# An antibody against beta-L-arabinobiosidase, step by step

The starting design is an antibody Fv that sits across strands and loops of beta-L-arabinobiosidase (HypBA2) from Bifidobacterium longum subsp. longum. However plausible they look, all structures and binding effects here are computed, not measured.

Target sequence: TNVDSASKSTTNVAKDADVTGTTYAEKDTNYPAKNAVDGKTVMESFWGTKGSENKTDTLNIKFKDGKQKIDDIRLYFYQSSSSQTISGYAEPANYKLEYQKDDGTWAPIADQVRTPNYAGANYNRIQFTPVETTTIRVTFTPQAGMAVGVKEIEAYNT

Starting design: VH: QVQLVQSGAEVKKPGASVKVSCKAFGYTFTGHYLHWVRQAPGQGLEWVGWINPNSGDTNYAQKFQGRVTMTRDTSISTAYMELSRLRSDDTAVYYCARVRWGYDAFDIWGQGTMVTVSS VL: DIQMTQSPSSVSASVGDRVTIACRASQSISSYLNWYQQRPGKAPQLLIYAASSLQSGVPSRFSGSGSGTDFTLTINSLQPEDFATYYCQQSYYEPWTFGGGTKLEIK

In silico complex, binder last:
């Protein structure tokens, strides 16, 4: 339904979200999951999967203000370079976006328009038919031999 | 109209190689991954791997590692799958298929290319 | 690798019947379960994506349900053109894998 015209906002509802459902955080790391929702896109404020033995890892974002209407997600990846002291990170080979339905089950976010279509090295914008949910999750498949670093995930109702 | 058009049937001897082409029409070729799926006569569907047409990056099922090479030519919107050291159990119809983001489903399939490997 | 188990492997039914095909994943695949129809001599065609969403142009007599590990394709009021083999397929983990297929024969 088109009830969203009254609720358009520039507010990032993922900021300071509860990330405790996230599948991996490197033990004793400076790169915990909360870095993906702290509002910073700088190099050293990212959630990192280095050392994970999982084939994929999932970042879980439970909105602090409960159920939100969203249609726009922005993902910012960390990418290592030869001038960086932090090595072994590149954008994922693939990422899957899901939202939690009212019955607690998960569904893919459908009708996505990704810019770029493939995972970009830094900024990725994903626009979609609005969903109402308390929680989103993103599952990342890393490139061979690399780990995934997420500097930030943002969610908007545009 | 959006479609994928594949090259014609091939007959090969064991030990040879085959290269199947898949030409895209009606959409931005570099904006969607292409996957290859095969089907032996009377059998089910088996995933071979994918190519990212923008970057040229690939990922292959372990069964095909070392024997399959996927490439593309973006100037003619065409992807290729080459399978080497053919065996009789490689006899199959080979399909290319487009993945639509968000669905992670094969929404457009080529018509298939029959590859027959016989002595 | 995720094993996809389809049942039954074949079914005979009459025009107008309701047919149900089951698909079970060896571990949770969320709702990343797709259904394809393959008519004899033709490429597969997408019917259902994301477990329950109907692909554009597919008749409403087709429906899908399930999440996690257990999924169902239902065909209501079977038509003669529905004679085909049906495959489920998971896209949650690579390698993407297919069920063994269900051959639907119209009597």
């Amino acid at each position: 339904t088109n009830v969203d015209s009254a609720s358009k906002s520039t507010t990032n509802v993922a900021k300071d979200a509860d990330v405790t459902g996230t599948t991996y955080a490197e033990k004793d790391t400076n790169y915990p999951a909360k870095n993906a929702v702290d509002g910073k896109t700088v190099m050293e404020s990212f959630w990192g999967t280095k050392g994970s033995e999982n084939k994929t890892d999932t970042l879980n974002i439970k909105f602090k203000d409960g159920k939100q209407k969203i249609d726009d997600i922005r993902l910012y990846f960390y990418q290592s370079s030869s001038s960086q002291t932090i090595s072994g990170y590149a954008e994922p080979a693939n990422y899957k976006l899901e939202y939690q339905k009212d019955d607690g089950t998960w569904a893919p976010i459908a009708d996505q328009v990704r810019t770029p279509n493939y995972a970009g090295a830094n900024y990725n914008r994903i626009q979609f038919t609005p969903v109402e949910t308390t929680t989103i999750r993103v599952t990342f498949t890393p490139q061979a031999g690399m780990a995934v670093g997420v500097k930030e995930i943002e969610a908007y109702n545009t | 109209q959006v479609q994928l058009v594949q090259s014609g049937a091939e007959v090969k001897k064991p030990g040879a190689s085959v290269k199947v082409s898949c030409k895209a029409f009606g959409y931005t070729f570099t904006g969607h991954y292409l996957h290859w799926v095969r089907q032996a006569p009377g059998q089910g569907l088996e995933w071979v791997g994918w190519i990212n047409p923008n970057s040229g990056d690939t990922n292959y099922a372990q069964k095909f590692q070392g024997r399959v090479t996927m490439t593309r030519d973006t100037s003619i919107s065409t992807a290729y799958m080459e399978l080497s050291r053919l065996r009789s159990d490689d006899t199959a119809v080979y399909y290319c298929a487009r993945v639509r983001w968000g669905y992670d489903a094969f929404d457009i399939w080529g018509q298939g290319t029959m590859v027959t490997v016989s002595s | 690798d995720i094993q996809m188990t389809q049942s039954p492997s074949s079914v005979s039914a009459s025009v107008g019947d309701r047919v149900t095909i089951a698909c079970r994943a060896s571990q949770s695949i969320s709702s990343y379960l797709n259904w394809y129809q393959q008519r004899p001599g033709k490429a597969p065609q997408l019917l259902i994506y994301a477990a329950s969403s109907l692909q554009s142009g597919v008749p409403s007599r087709f429906s899908g349900s399930g999440s996690g590990t257990d999924f169902t394709l239902t065909i209501n009021s079977l038509q003669p053109e529905d004679f085909a083999t049906y495959y489920c397929q998971q896209s949650y983990y690579e390698p993407w894998t297919f069920g063994g297929g269900t051959k639907l024969e119209i009597k």

Numbering is sequential along each chain. Binder residues carry VH or VL, and unlabelled residues belong to the target.

Target Lys96 forms a salt bridge with VH Asp104 and rests against VL Tyr32 and VL Tyr92. The light chain also reaches Glu98 and Pro108, while VH Trp101 lies against Arg114 and Asn117.

Step 1. What does VH p.Asn52Asp + VL p.Glu94Thr do? Prediction: the calculation strongly disfavors it. The original side chains only graze Tyr118 and Lys55, respectively. With one negative charge added and another removed, the variant cannot be placed reliably, so contacts cannot explain the result.

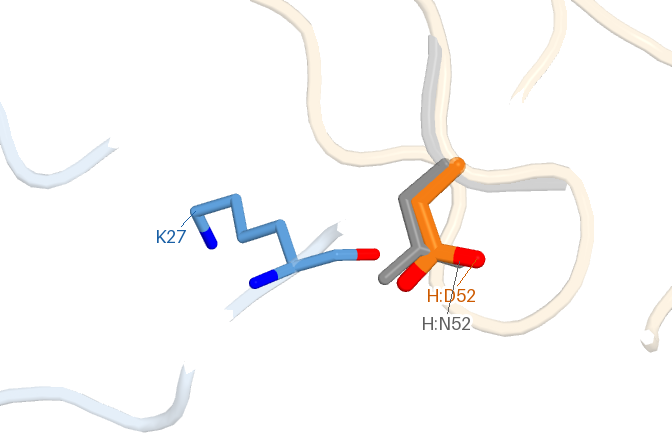
VH p.Asn52Asp with the old binder overlaid on the new pose, showing the old side chain in gray, the new in orange and target Lys27 in blue. Here and below, any dashes link polar atoms that lie close in one sampled model; the text follows the consensus of the predictions, so the two can differ.

Step 2. How does VL p.Ser53Arg fare in CDR-L2? Prediction: it is disfavored. Serine has no stable contact, whereas arginine forms a salt bridge with Asp111. Packing on Asn117 and Pro108 is lost elsewhere, which may outweigh the charge pair.

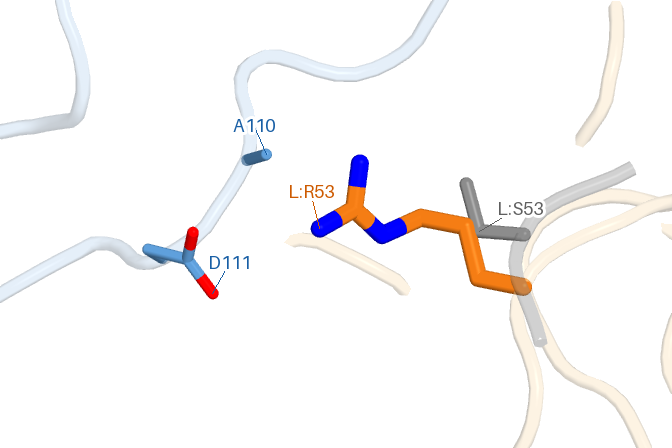
VL p.Ser53Arg beside target Ala110 and Asp111.

Step 3. What about VL p.Gln27Glu + VL p.Tyr92Trp? Prediction: strongly favored by the calculation, this becomes the best design so far. The glutamate gives an idle CDR-L1 position a salt bridge to Lys55. In CDR-L3, tryptophan's larger ring keeps Lys96 and extends to Thr139. Heavy-chain contacts shift too, and neither substitution can take sole credit.

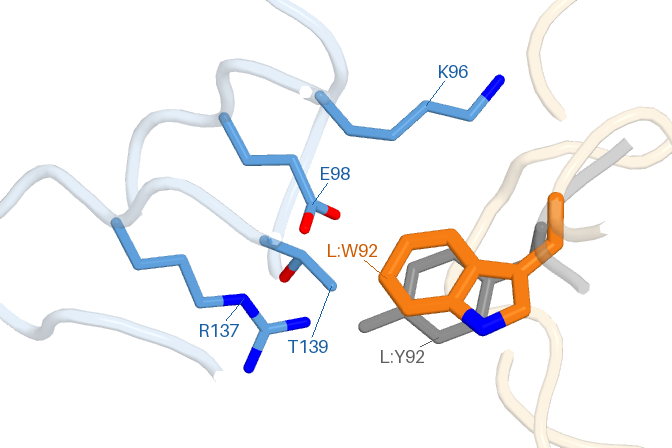
VL p.Tyr92Trp among target Lys96, Glu98, Arg137 and Thr139.

Step 4. What follows from VL p.Glu27Gln + VL p.Trp92Tyr + VL p.Glu94Phe? Prediction: the set is heavily disfavored. The reversions give up the Lys55 bridge and the Thr139 contact. Phenylalanine finds new packing on Thr141, apparently too little to compensate.

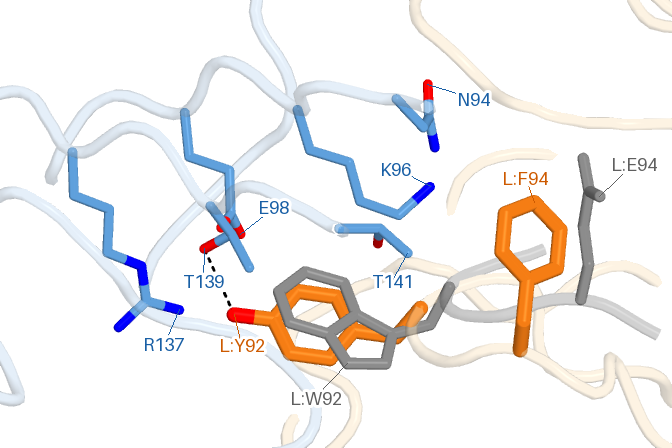
VL p.Trp92Tyr + VL p.Glu94Phe with target Lys96, Thr139 and Thr141.

Step 5. How does VL p.Ser53Arg + VL p.Glu94Tyr compare? Prediction: the calculation disfavors it by a wide margin. From previously unengaged positions, arginine leans on Ala110 and tyrosine brushes Asn94. Meanwhile VH Trp101 loses its packing on Gln112 and Arg114, a possible cost that cannot be assigned to either substitution.

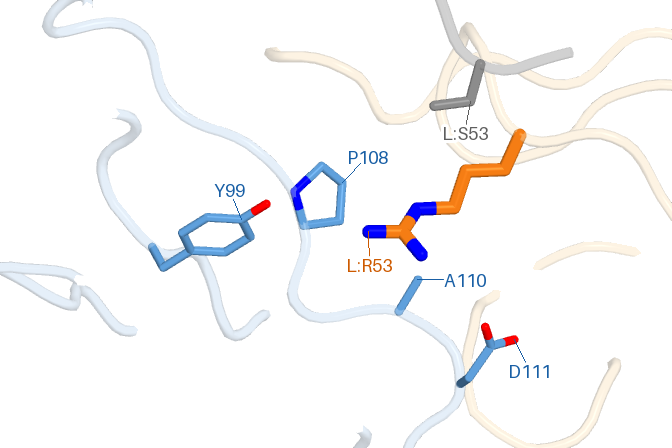
VL p.Ser53Arg near target Pro108, Ala110 and Asp111.

Step 6. What comes of VH p.His32Tyr + VH p.Arg100Trp + VH p.Trp101Tyr + VL p.Glu94Tyr? Prediction: the set is slightly favored, and all four carry forward. VH Tyr32 settles on Asn117, VH Tyr101 trades Gln112 and Arg114 for Asn117 and Tyr118, and VL Tyr94 meets Thr141. Replacing VH Arg100 removes a salt bridge to Asp111, and the Lys55 bridge also lapses, perhaps offsetting much of the new aromatic packing.

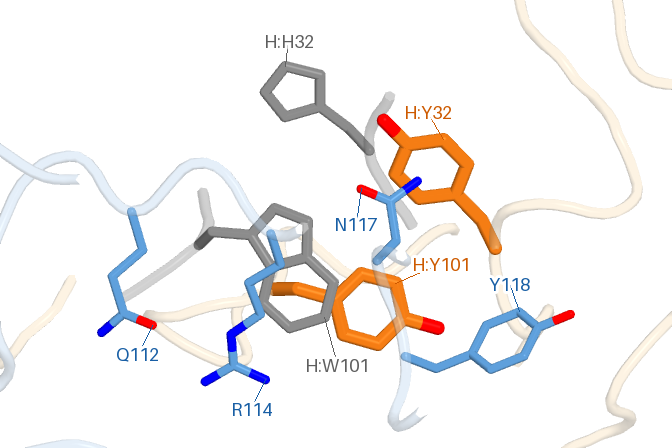
VH p.Trp101Tyr + VH p.His32Tyr with target Gln112, Arg114, Asn117 and Tyr118.

Step 7. Does VH p.Asp57Asn + VL p.Tyr93Thr matter? Prediction: the calculation is indifferent, so the step 6 design stays. Asparagine turns a faint touch on Gln143 into a hydrogen bond, while the smaller threonine loses most of the ring's contact with Lys55 and Thr56.

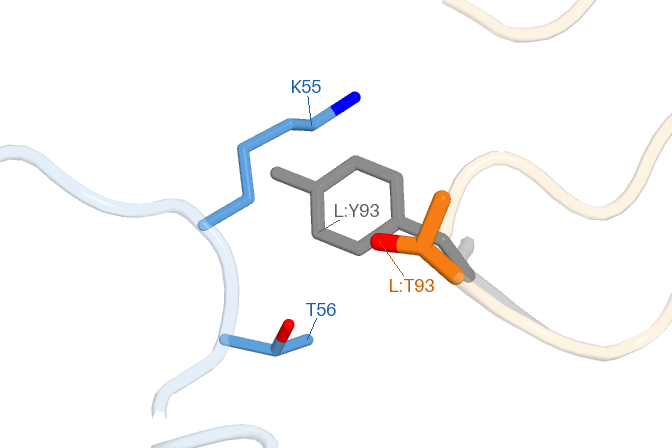
VL p.Tyr93Thr beside target Lys55 and Thr56.

Step 8. And VH p.Asp57Asn alone? Prediction: essentially no change, and it is not kept. The Gln143 hydrogen bond appears again, this time with VL Tyr93 intact. Such a bond may do little more than replace one with water.

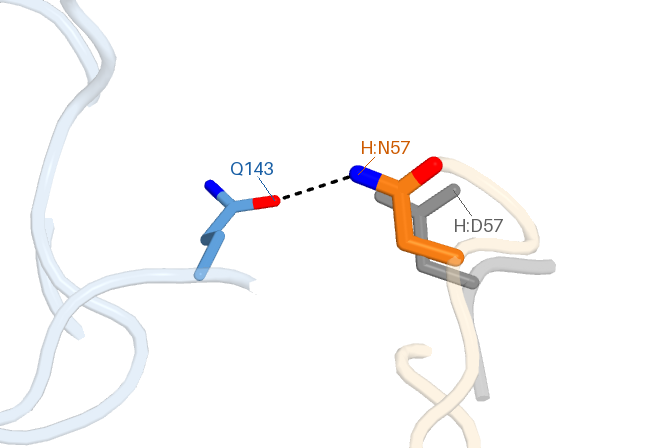
VH p.Asp57Asn beside target Gln143.

Step 9. What does VH p.Tyr101Thr + VL p.Ser30Trp bring? Prediction: the pair is disfavored by the calculation. Threonine keeps Asn117 but exchanges Tyr118 for Arg114. Tryptophan lies against Arg137 at the expense of serine's hydrogen bond to Glu98. Either trade could be responsible.

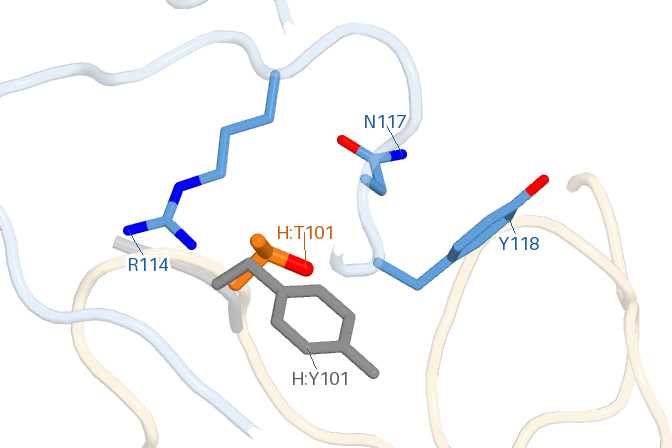
VH p.Tyr101Thr with target Arg114, Asn117 and Tyr118.

Step 10. How about VH p.Asp57Asn + VH p.Tyr101His? Prediction: the calculation slightly favors it, making it the best design so far. Asparagine bonds to Gln143, histidine keeps a ring against Asn117 and Tyr118, and VH Tyr103 gains hydrogen bonds to the Ile109 and Gln112 backbone. Since asparagine alone is neutral, histidine probably makes the difference, at least in this pairing.

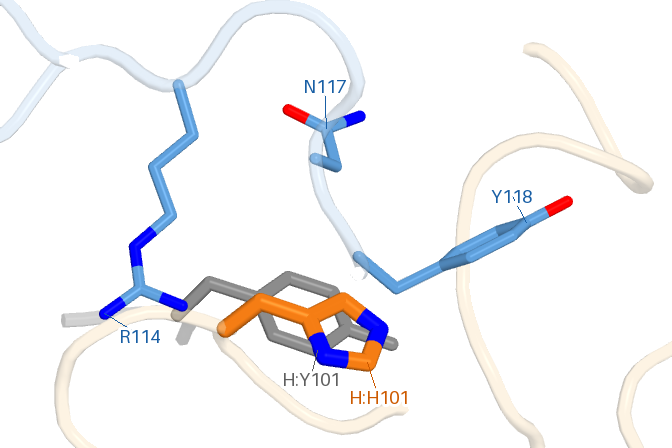
VH p.Tyr101His with target Arg114, Asn117 and Tyr118.

Step 11. Where does VH p.Gly31Ser + VL p.Tyr93Thr lead? Prediction: it comes out about level and is set aside. Glycine's backbone hydrogen bond to Asn117 and tyrosine's packing on Lys55 give way to glancing contacts. Gains elsewhere, including a salt bridge from VL Asp1 to Lys55, may compensate.

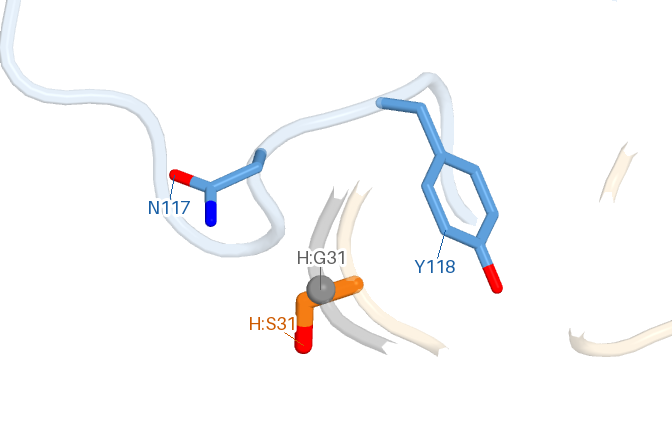
VH p.Gly31Ser beside target Asn117 and Tyr118.

Step 12. What does VL p.Ser53Arg do in this background? Prediction: it is neither favored nor disfavored, and serine stays. Arginine again bridges to Asp111, but VH Tyr103 loses its two recently gained hydrogen bonds. As in step 2, the charge pair comes with losses elsewhere.

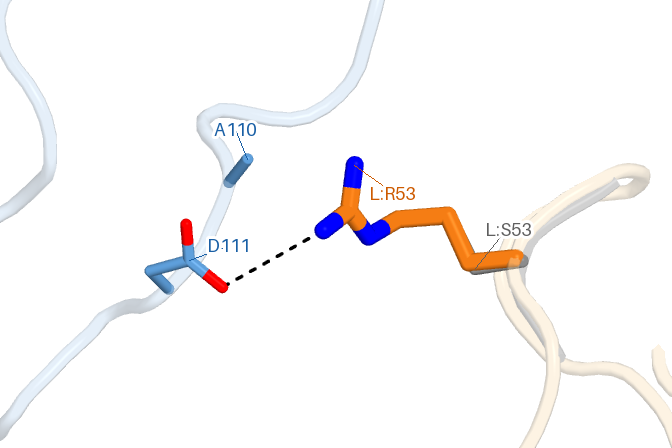
VL p.Ser53Arg with target Ala110 and Asp111.

Step 13. How does CDR-H3 respond to VH p.Gly102Trp? Prediction: the calculation disfavors it. Glycine hardly reaches Gln112 and Arg114, whereas tryptophan covers both, plus Val113 and Asn117, and adds hydrogen bonds. VH Asn52 leaves Tyr118, but the contacts do not readily explain the result. So much bulk may strain the loop.

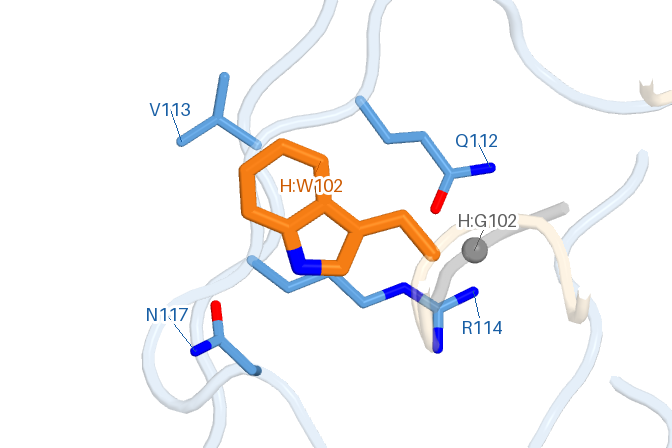
VH p.Gly102Trp with target Gln112, Val113, Arg114 and Asn117.

Step 14. What happens with VH p.Asn52His in CDR-H2? Prediction: it is disfavored. Both side chains rest on Tyr118, but with histidine the backbones of VH Thr30 and VH Gly31 lose their hydrogen bonds to Tyr118 and Asn117. The ring may nudge this target loop away from CDR-H1.

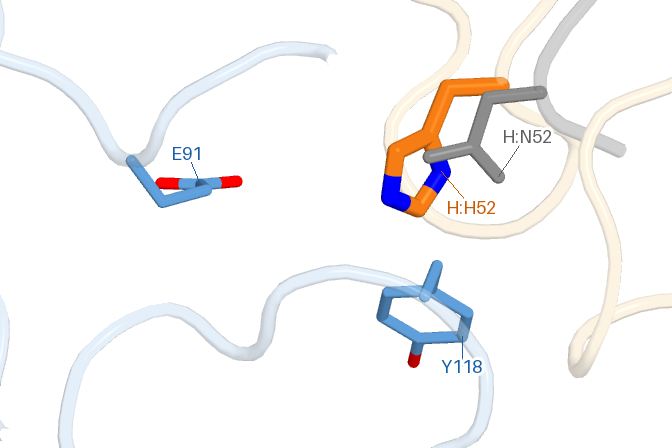
VH p.Asn52His near target Glu91 and Tyr118.

Step 15. How does VH p.Gly102Ala fare? Prediction: slightly favored, it becomes the best design so far. The added methyl group turns a light touch on Gln112 and Arg114 into packing, with no contacts lost elsewhere. Together with step 13, this suggests that the site suits a small side chain.

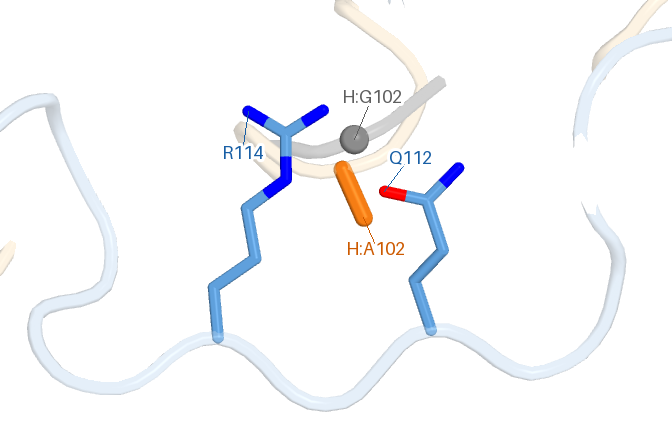
VH p.Gly102Ala beside target Gln112 and Arg114.

Step 16. What about VH p.His101Asn? Prediction: the calculation has no clear preference, so histidine remains. Asparagine retains the packing on Asn117 and Tyr118 and adds hydrogen bonds to Asn117. Those gains may be cancelled as VH Asn52 slips off Tyr118 and VH Ala102 off Gln112.

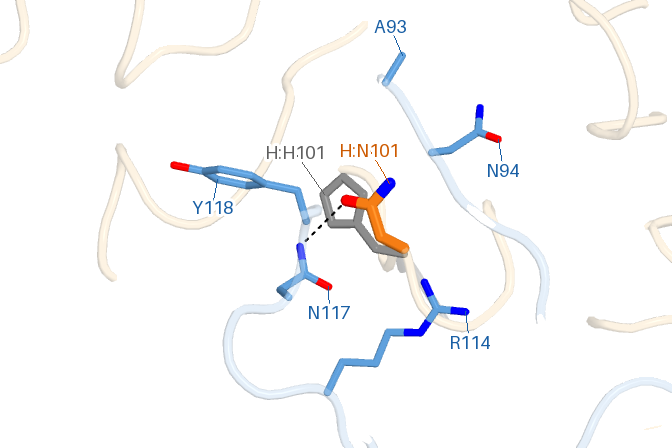
VH p.His101Asn with target Arg114, Asn117 and Tyr118.

Step 17. What does VL p.Tyr93Glu change? Prediction: the outcome is about even, and tyrosine is retained. Ring packing on Lys55 becomes a salt bridge. Lysine offers both a hydrocarbon stem and a charged tip, and here the two kinds of contact seem comparable.

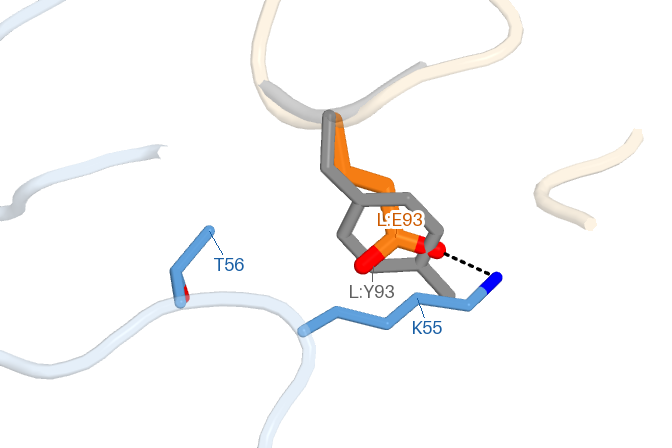
VL p.Tyr93Glu beside target Lys55 and Thr56.

The overall best is the step 15 design, which the calculation strongly favors over the start. It carries p.His32Tyr + p.Asp57Asn + p.Arg100Trp + p.Trp101His + p.Gly102Ala in VH, and p.Gln27Glu + p.Tyr92Trp + p.Glu94Tyr in VL. Its interface is modelled with confidence.

Final design: VH: QVQLVQSGAEVKKPGASVKVSCKAFGYTFTGYYLHWVRQAPGQGLEWVGWINPNSGNTNYAQKFQGRVTMTRDTSISTAYMELSRLRSDDTAVYYCARVWHAYDAFDIWGQGTMVTVSS VL: DIQMTQSPSSVSASVGDRVTIACRASESISSYLNWYQQRPGKAPQLLIYAASSLQSGVPSRFSGSGSGTDFTLTINSLQPEDFATYYCQQSWYYPWTFGGGTKLEIK

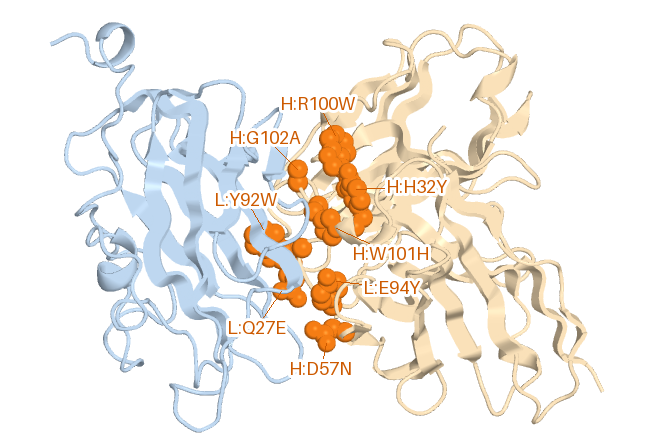
The final complex, with the target pale blue, the binder pale orange and side chains that differ from the start as orange spheres.

What does this target want from a binder? The predictions favor surrounding Lys96 with an acid, VH Asp104, and aromatic rings, VL Tyr32 and VL Trp92. That tryptophan also reaches Thr139 and, jointly with VL Glu27, brings the largest gain. Nearby, VL Ser30 supplies a hydrogen bond to Glu98, and VL Tyr94 covers Thr141.

At Asn117 and Tyr118, the favored design combines CDR-H1 backbone hydrogen bonds with VH Tyr32, VH Tyr33 and a compact polar side chain at VH 101, histidine or asparagine. Alanine suits VH 102, leaving VH Tyr103 bonded to the target backbone.

The predictions argue against tryptophan at VH 102 and suggest leaving VH Asn52 alone. Arginine at VL 53 never improves a design, even when it forms a salt bridge, so each added contact needs weighing against what the rest of the interface gives up.